Biochemist: The target is a Methanobrevibacter transcription factor: MMELVNIVATVEMEKPFDLEELLVKLPNVEKAHFWVKAKIPPYNKYTAFYGSGKFLVTGAKSEDELNEVANNVVDYIQKYGIDNTIKNININNRVYMDQLDFEVDLEKLIVELTDYDASYEPEQFPGMNFKDKYDLTYLLFGSGKITITGVKSLEHFEEHVAEFKDLIREKSDI

The starting minibinder is: MRRRRRFDFREFELLQEFFEKAVELFFDYFDKRNKDNGDDPDIDDVVPALNKFIVYALALFYLYYV

Predicted starting complex, target first:
């Protein structure tokens, strides 16, 4: 069964950030060379504030959690006197984990996928990289473990993953 | 036997700890690299690199620890 394990999102604020103001007013922040980084209670997820008025949220495992984390960041900066509000939340990527019910011989499999966008370079990475026609990327391992990325939209997502699994079963002669 | 659940509670906690550390290392690395190269990154430059890093880090965690 597919499991959502990570969301990366960009939160755009109505106003740009003054990074020096963040450093003066907020506790628990520090200056990097190009942004201000923070772990904001209670979620303590890594947050990076950019002068353009954007910050990144990573590590959320649901859209509800993403919204809670983003709103908490805004509440926190408002608590310390920074008047700003969310304009837009853009989900950049979702990462899913999944599992085939069979093991795969990747060296044999890659030979059967010559007509597909697939690569397997075990000296560099132990999994096969496969990009489907829906722009989803699959990292498939011999154990049958799969990591799926490029998931910006959930429209037909389960059907596309099922299509991938059917193809792998067919090409593995199972 | 029944199919194994993807993650039990303990595996989920380990994933969270791993992910938080990995993200910290990514941002420290990316910040230093951009400074050393004389780059002036914005968020649009960071997101593709971050996505790639996260996917590969999570895939390896899944392979070896789950």
């Amino acid at each position: 069964m597919m499991e959502l394990v990570n969301i990366v999102a960009t939160v755009e604020m109505e106003k740009p950030f003054d990074l020096e103001e963040l450093l003066v007013k907020l506790p628990n922040v520090e200056k990097a060379h190009f942004w201000v980084k923070a772990k904001i209670p209670p979620y303590n997820k890594y947050t990076a504030f950019y002068g353009s008025g954007k910050f990144l949220v990573t590590g959320a495992k649901s859209e509800d959690e993403l919204n809670e984390v983003a709103n908490n960041v805004v509440d926190y900066i408002q608590k310390y006197g920074i008047d700003n509000t969310i304009k837009n939340i853009n989900i950049n990527n979702r990462v899913y984990m999944d599992q085939l019910d069979f093991e795969v011989d990747l060296e044999k499999l890659i030979v059967e996928l010559t007509d597909y966008d697939a690569s397997y370079e075990p000296e560099q990475f132990p999994g096969m990289n496969f990009k489907d026609k829906y722009d989803l990327t699959y990292l498939l391992f011999g154990s049958g473990k799969i990591t799926i990325t490029g998931v910006k939209s959930l429209e037909h997502f389960e059907e596309h993953v099922a299509e991938f699994k059917d193809l792998i079963r067919e090409k593995s002669d199972i | 036997m029944r199919r194994r659940r993807r993650f039990d509670f303990r595996e989920f906690e380990l994933l969270q700890e791993f992910f938080e550390k990995a993200v910290e290392l990514f941002f420290d690395y990316f910040d230093k690299r951009n400074k050393d190269n004389g780059d002036d990154p914005d968020i649009d430059d960071v997101v593709p690199a971050l996505n790639k890093f996260i996917v590969y880090a999570l895939a390896l965690f899944y392979l070896y620890y789950v």

Structural biologist: All structures and effects on binding here are computed predictions, not laboratory measurements.

Biochemist: The first mutant is F7L/D42N/V46K. The binder's loop residue Phe7 rests on the target's Glu3, Val5 and Met97, while Asp42 grazes target Tyr50 and Val46 packs against it. Would this disrupt binding?

Structural biologist: Yes, predicted binding suffers. Leu7 keeps only Glu3, adding a backbone hydrogen bond, and Asn42 and Lys46 find no steady partner. Lost hydrophobic contact may be responsible.

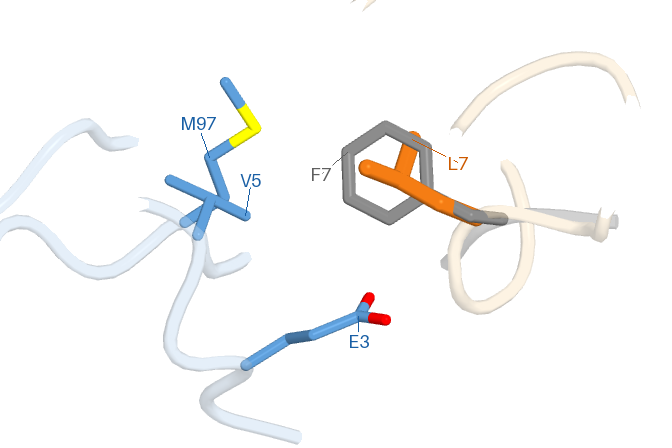
F7L beside target Glu3, Val5 and Met97, with the old side chain gray, the new orange and target residues blue. Dashes in these pictures mark polar contacts in a single prediction; the description keeps to bonds found in a majority of the models.

Biochemist: The binder's Phe30 touches target Trp35, Asn51 touches Asn93, and Leu60 touches Phe125 and Pro126. Would F30Y/N51Y/L60I make it better?

Structural biologist: Probably not; it looks worse. Those contacts survive, and Tyr51 adds hydrogen bonds to target Thr149 and Gly150. Binder Tyr56 loses its bond to Asn129, but the cause is unclear.

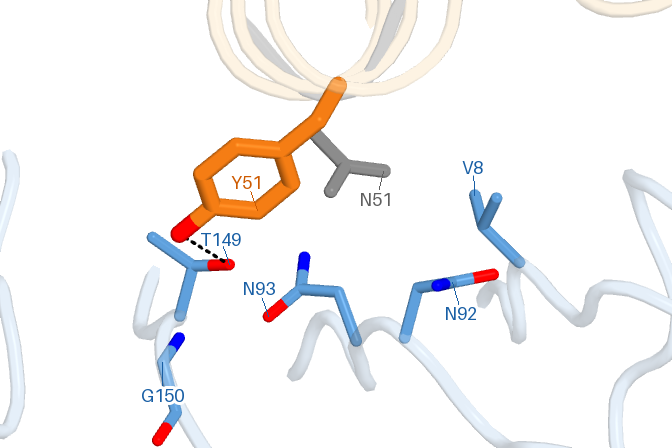
N51Y near target Asn93, Thr149 and Gly150.

Biochemist: Is R3S/F19Y/Y62D an improvement? Binder Arg3 brushes target Gln99, and Phe19 covers Asn6, Thr58 and Gly59. Tyr62, in the second helix, packs on Met97, Asp98 and Lys145 and hydrogen-bonds to Asp98's backbone.

Structural biologist: No, it's a large predicted step backward. Ser3 stays marginal and Tyr19 adds hydrogen bonds. Asp62 forms a salt bridge with target Lys145 but loses Asp98, so charge may be a poor substitute for the ring.

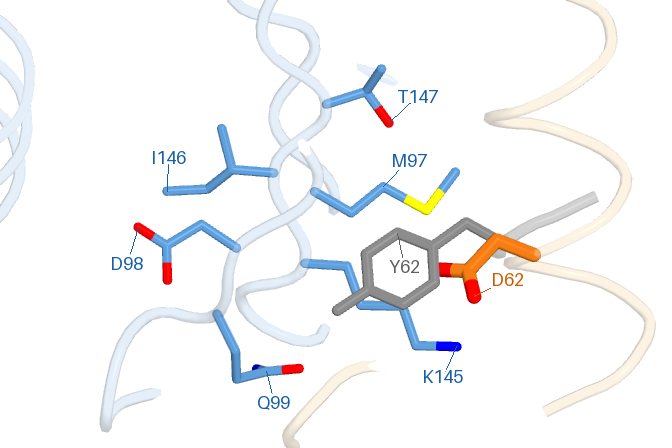
Y62D near target Met97, Asp98 and Lys145.

Biochemist: R6E/E11L/Y62G changes that tyrosine too, along with binder Arg6, which lies along target Met1 to Glu3, and Glu11, which has no steady partner. Is it likely to be harmful?

Structural biologist: Yes, likely very harmful. Glu6 and Leu11 hold nothing, and Gly62 only skims target Lys145. Both mutants lacking Tyr62 fare badly, suggesting its ring matters, though neither isolates it.

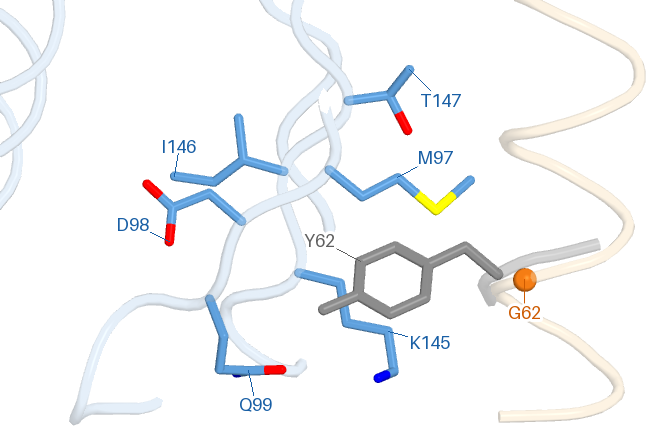
Y62G near target Met97, Asp98 and Lys145.

Biochemist: Would F27M/D40T/L63K disrupt binding? Binder Phe27, in the first helix, sits against target Trp35, Tyr46 and Leu56. Asp40 grazes Phe34, and Leu63 contacts Pro126, Phe141 and Lys145.

Structural biologist: No, it enhances predicted binding and becomes the best design so far. Met27 keeps the same partners, Thr40 settles on Phe34, and Lys63 retains only Pro126. The binder shifts, and its Glu11 pairs with target Lys145. Flexible methionine may permit a better seating, but the credit cannot be divided.

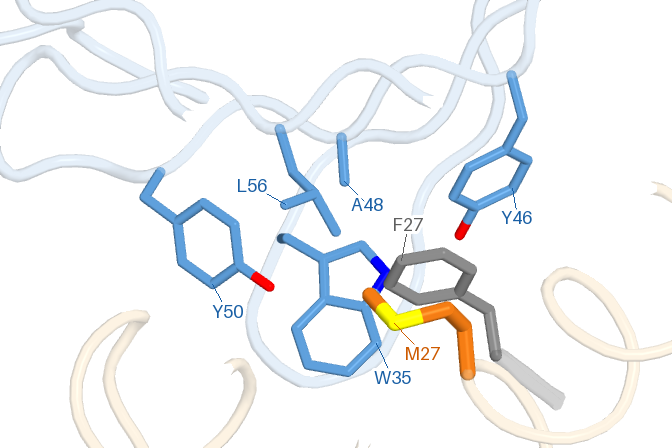
F27M against target Trp35, Tyr46 and Leu56.

Biochemist: The binder's loop residue Arg5 has no steady target contact. Would R5G make that design better?

Structural biologist: Probably not; it looks unchanged. Glycine finds no partner either, so there is presumably little to lose.

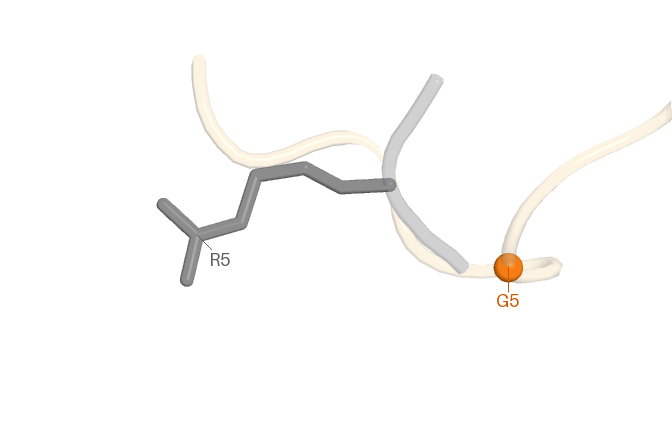
R5G, with the old binder laid onto the new pose and no target residue close enough to draw.

Biochemist: Binder Phe19, in the first helix, now packs on target Asn6 and Val95. Is F19L an improvement?

Structural biologist: Yes, a predicted improvement, and it is carried forward. Leu19 keeps both partners, while binder Arg5 reaches Asp101 and Val55 reaches Thr149. A smaller hydrophobic side chain may fit these target strands more comfortably.

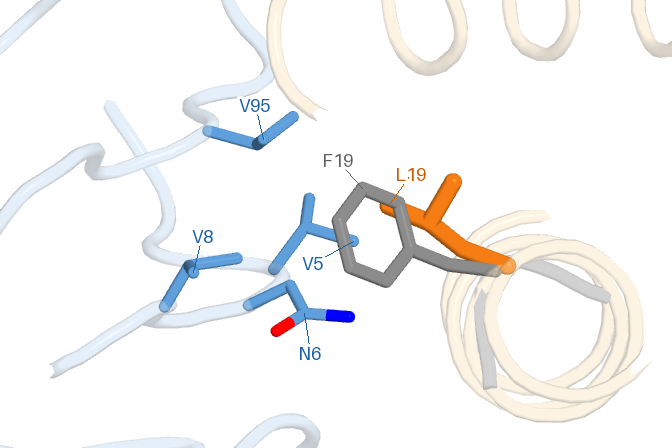
F19L beside target Asn6 and Val95.

Biochemist: Is Q16L/E20Y/P41V/I54R likely to be harmful? Binder Gln16 touches target Val5 and Lys61, Glu20 forms salt bridges with Lys45 and Lys61, Pro41 touches Phe34, and Ile54 skims the strands around Val8.

Structural biologist: Yes, likely very harmful. Leu16 and Val41 keep their partners. Tyr20 gains backbone hydrogen bonds but gives up the salt bridges, and Arg54 puts charge against target Asn6 and the nonpolar Val8. Either could be costly.

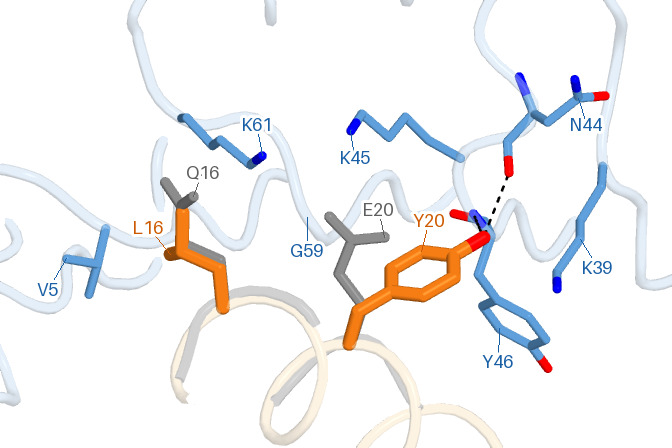
E20Y and Q16L near target Val5, Lys45 and Lys61.

Biochemist: Would Q16M/V46Q/L50H/N51Q disrupt binding? Besides Gln16, it changes binder Val46, on target Trp35 and Tyr50; Leu50, on Val8; and Asn51, hydrogen-bonded to Asn93.

Structural biologist: Yes, severely, in the prediction. Met16 keeps its neighbors, Gln46 bonds to Tyr50 but leaves Trp35, and Gln51 switches its bond to Asn92's backbone. His50 hardly reaches Val8, so weaker hydrophobic packing may contribute.

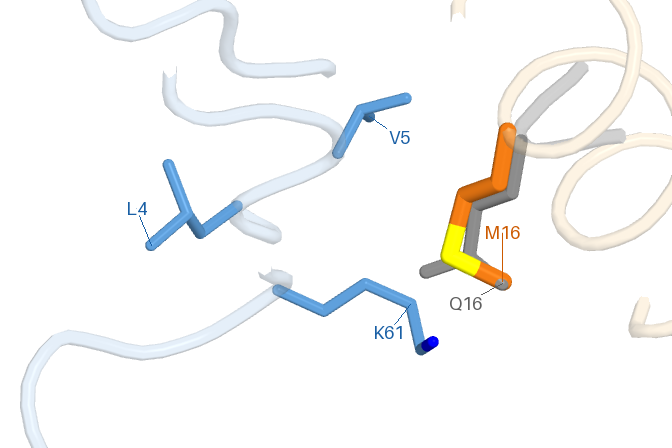
Q16M near target Leu4, Val5 and Lys61.

Biochemist: Binder Ala59, in the second helix, touches target Phe125. Would A59K make the binder better?

Structural biologist: Probably not; it looks unchanged. Lysine also reaches target Leu139, but binder Leu58 loses Thr147 and Lys63 loses Pro126. Gains and losses may cancel.

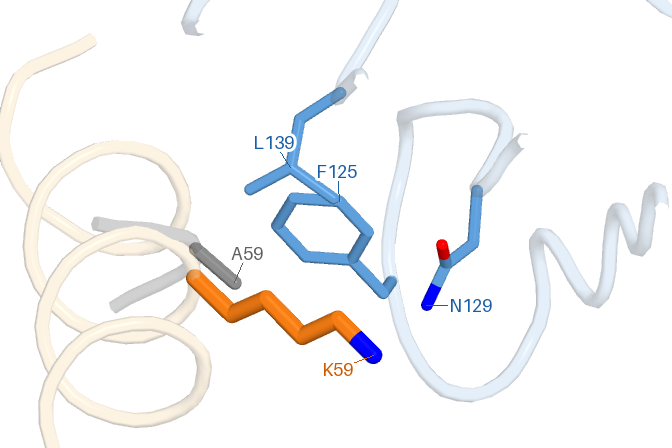
A59K near target Phe125, Asn129 and Leu139.

Biochemist: Is I43V/V47F/L58P/L60I an improvement? In that helix, Ile43 nestles among target Thr10, Tyr50, Lys54 and Leu56. Val47 touches Asn92, Leu58 touches Val95 and Thr147, and Leu60 touches Phe125.

Structural biologist: No, a predicted step backward. Val43 and Ile60 keep their partners and Phe47 adds Val8 and Leu56, but Pro58 loses Val95. Proline lacks a backbone hydrogen-bond donor and may distort the helix.

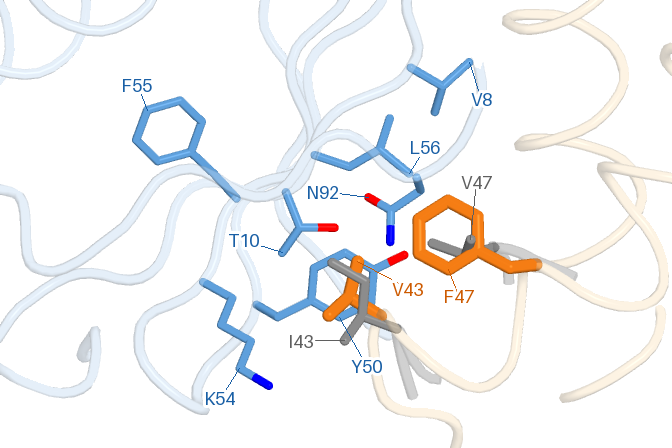
I43V and V47F near target Val8, Tyr50, Leu56 and Asn92.

Biochemist: Binder Lys35, in the first helix, lies on the target's loop at His33 and Phe34. Is K35Y likely to be harmful?

Structural biologist: No, likely neutral. Tyrosine covers the same residues, so its ring apparently offers little beyond lysine's long carbon chain.

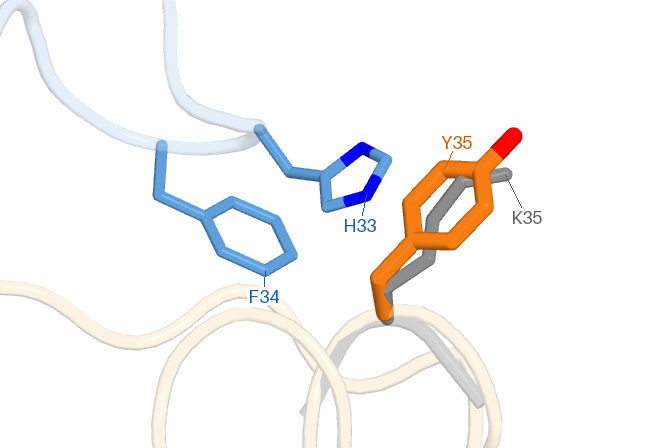
K35Y beside target His33 and Phe34.

Biochemist: Would R6E/F7I/F12K/V46S disrupt binding? Binder Arg6 now has no steady partner, Phe7 touches target Glu3 and Met97, Phe12 covers Glu3 to Val5 and Met97, and Val46 touches Trp35 and Tyr50.

Structural biologist: No, predicted binding improves, making this the best design so far. Glu6 grazes target Gln99, Ile7 adds Met2 and Asp98, Lys12 forms a salt bridge with Glu3, and Ser46 hydrogen-bonds to Tyr50. Matching these polar groups may help, though no change is tested alone.

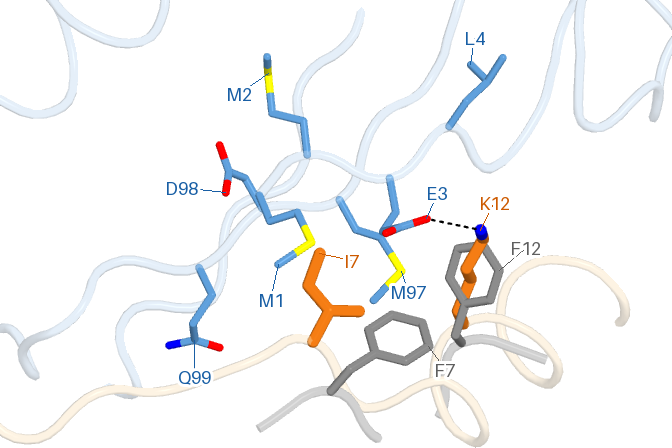
F12K and F7I near target Met2, Glu3, Met97 and Asp98.

Biochemist: In this design, binder Ala59 still touches target Phe125. Would A59K make it better?

Structural biologist: Probably not; it looks unchanged again. Lysine gains target Leu139 while nearby binder residues release Thr147 and Pro126, seemingly another even trade.

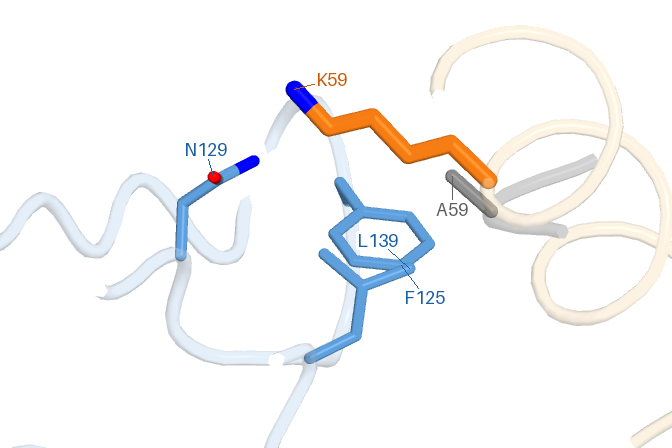
A59K beside target Phe125 and Leu139.

Biochemist: Is E11Q/F30Y/D31E an improvement? Binder Glu11 touches target Met97 and pairs with Lys145, Phe30 rests on Trp35, and Asp31 hydrogen-bonds to the backbone of His33 and Phe34.

Structural biologist: No, it's predicted to be a step backward. Tyr30 keeps Trp35, but Gln11 loses the salt bridge and Glu31 loses the bond to Phe34. The original charge and the shorter side chain may both matter.

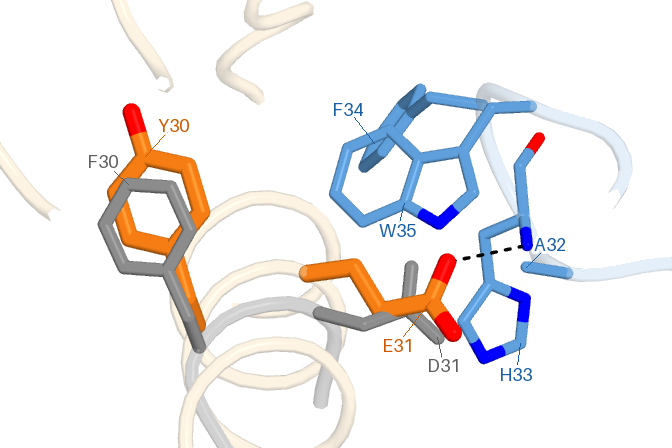
D31E and F30Y near target His33, Phe34 and Trp35.

Biochemist: Is E20D/A59K/V66N likely to be harmful? Binder Glu20 pairs with target Lys45 and Lys61, Ala59 touches Phe125, and terminal Val66 brushes Lys145.

Structural biologist: No, likely neutral, so it isn't kept. Asp20 loses both salt bridges, Lys59 adds Leu139, and Asn66 hydrogen-bonds to Lys145. Either the gains compensate or those bridges matter little, which cautions against blaming their loss for the E20Y mutant's result.

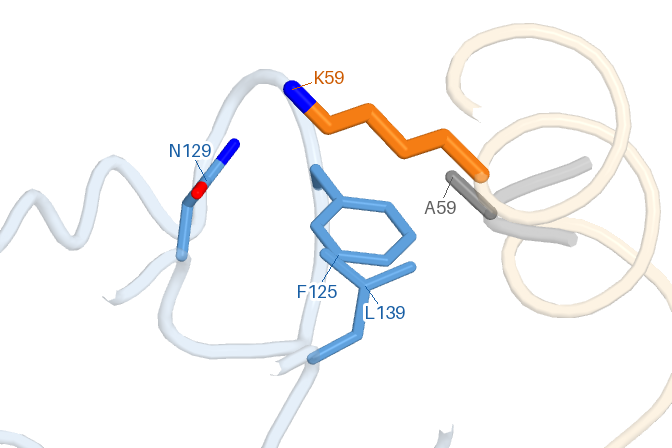
A59K with target Phe125, Asn129 and Leu139.

Biochemist: Which design is best overall?

Structural biologist: The one combining F27M/D40T/L63K, F19L and R6E/F7I/F12K/V46S. It is predicted to bind far better than the start, with a confidently modelled interface.

Its sequence is: MRRRREIDFREKELLQEFLEKAVELFMDYFDKRNKDNGDTPDIDDSVPALNKFIVYALALFYKYYV

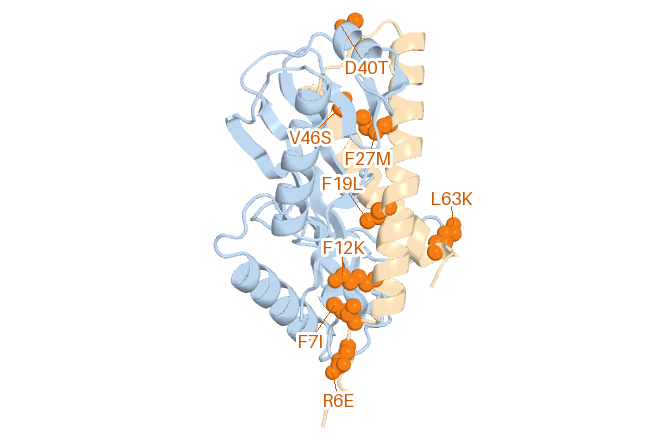
The final complex, with the target pale blue, the binder pale orange and side chains differing from the start as orange spheres.

Biochemist: What does this target want from a binder?

Structural biologist: The predictions favor two helices with well-fitted hydrophobic side chains: binder Met27 on target Trp35, Tyr46 and Leu56, Ile43 by Tyr50, Leu50 on Val8, Leu58 on Val95, and an aromatic Tyr62, which ends up against Phe141 and Thr147. Leucine over phenylalanine at binder position 19 is the only gain traced to a single change.

Around that core, they favor complementary polar groups: binder Glu11 for target Lys145, Lys12 for Glu3, a short Asp31 for the His33 and Phe34 backbone, and Ser46 for Tyr50. Binder positions 5, 35 and 59 tolerate the replacements tried.

Judging from mutants with several changes, the predictions argue against removing the binder's ring at 62, placing proline at 58, or putting polar or charged groups at 50 and 54. Extra hydrogen bonds alone don't ensure better predicted binding.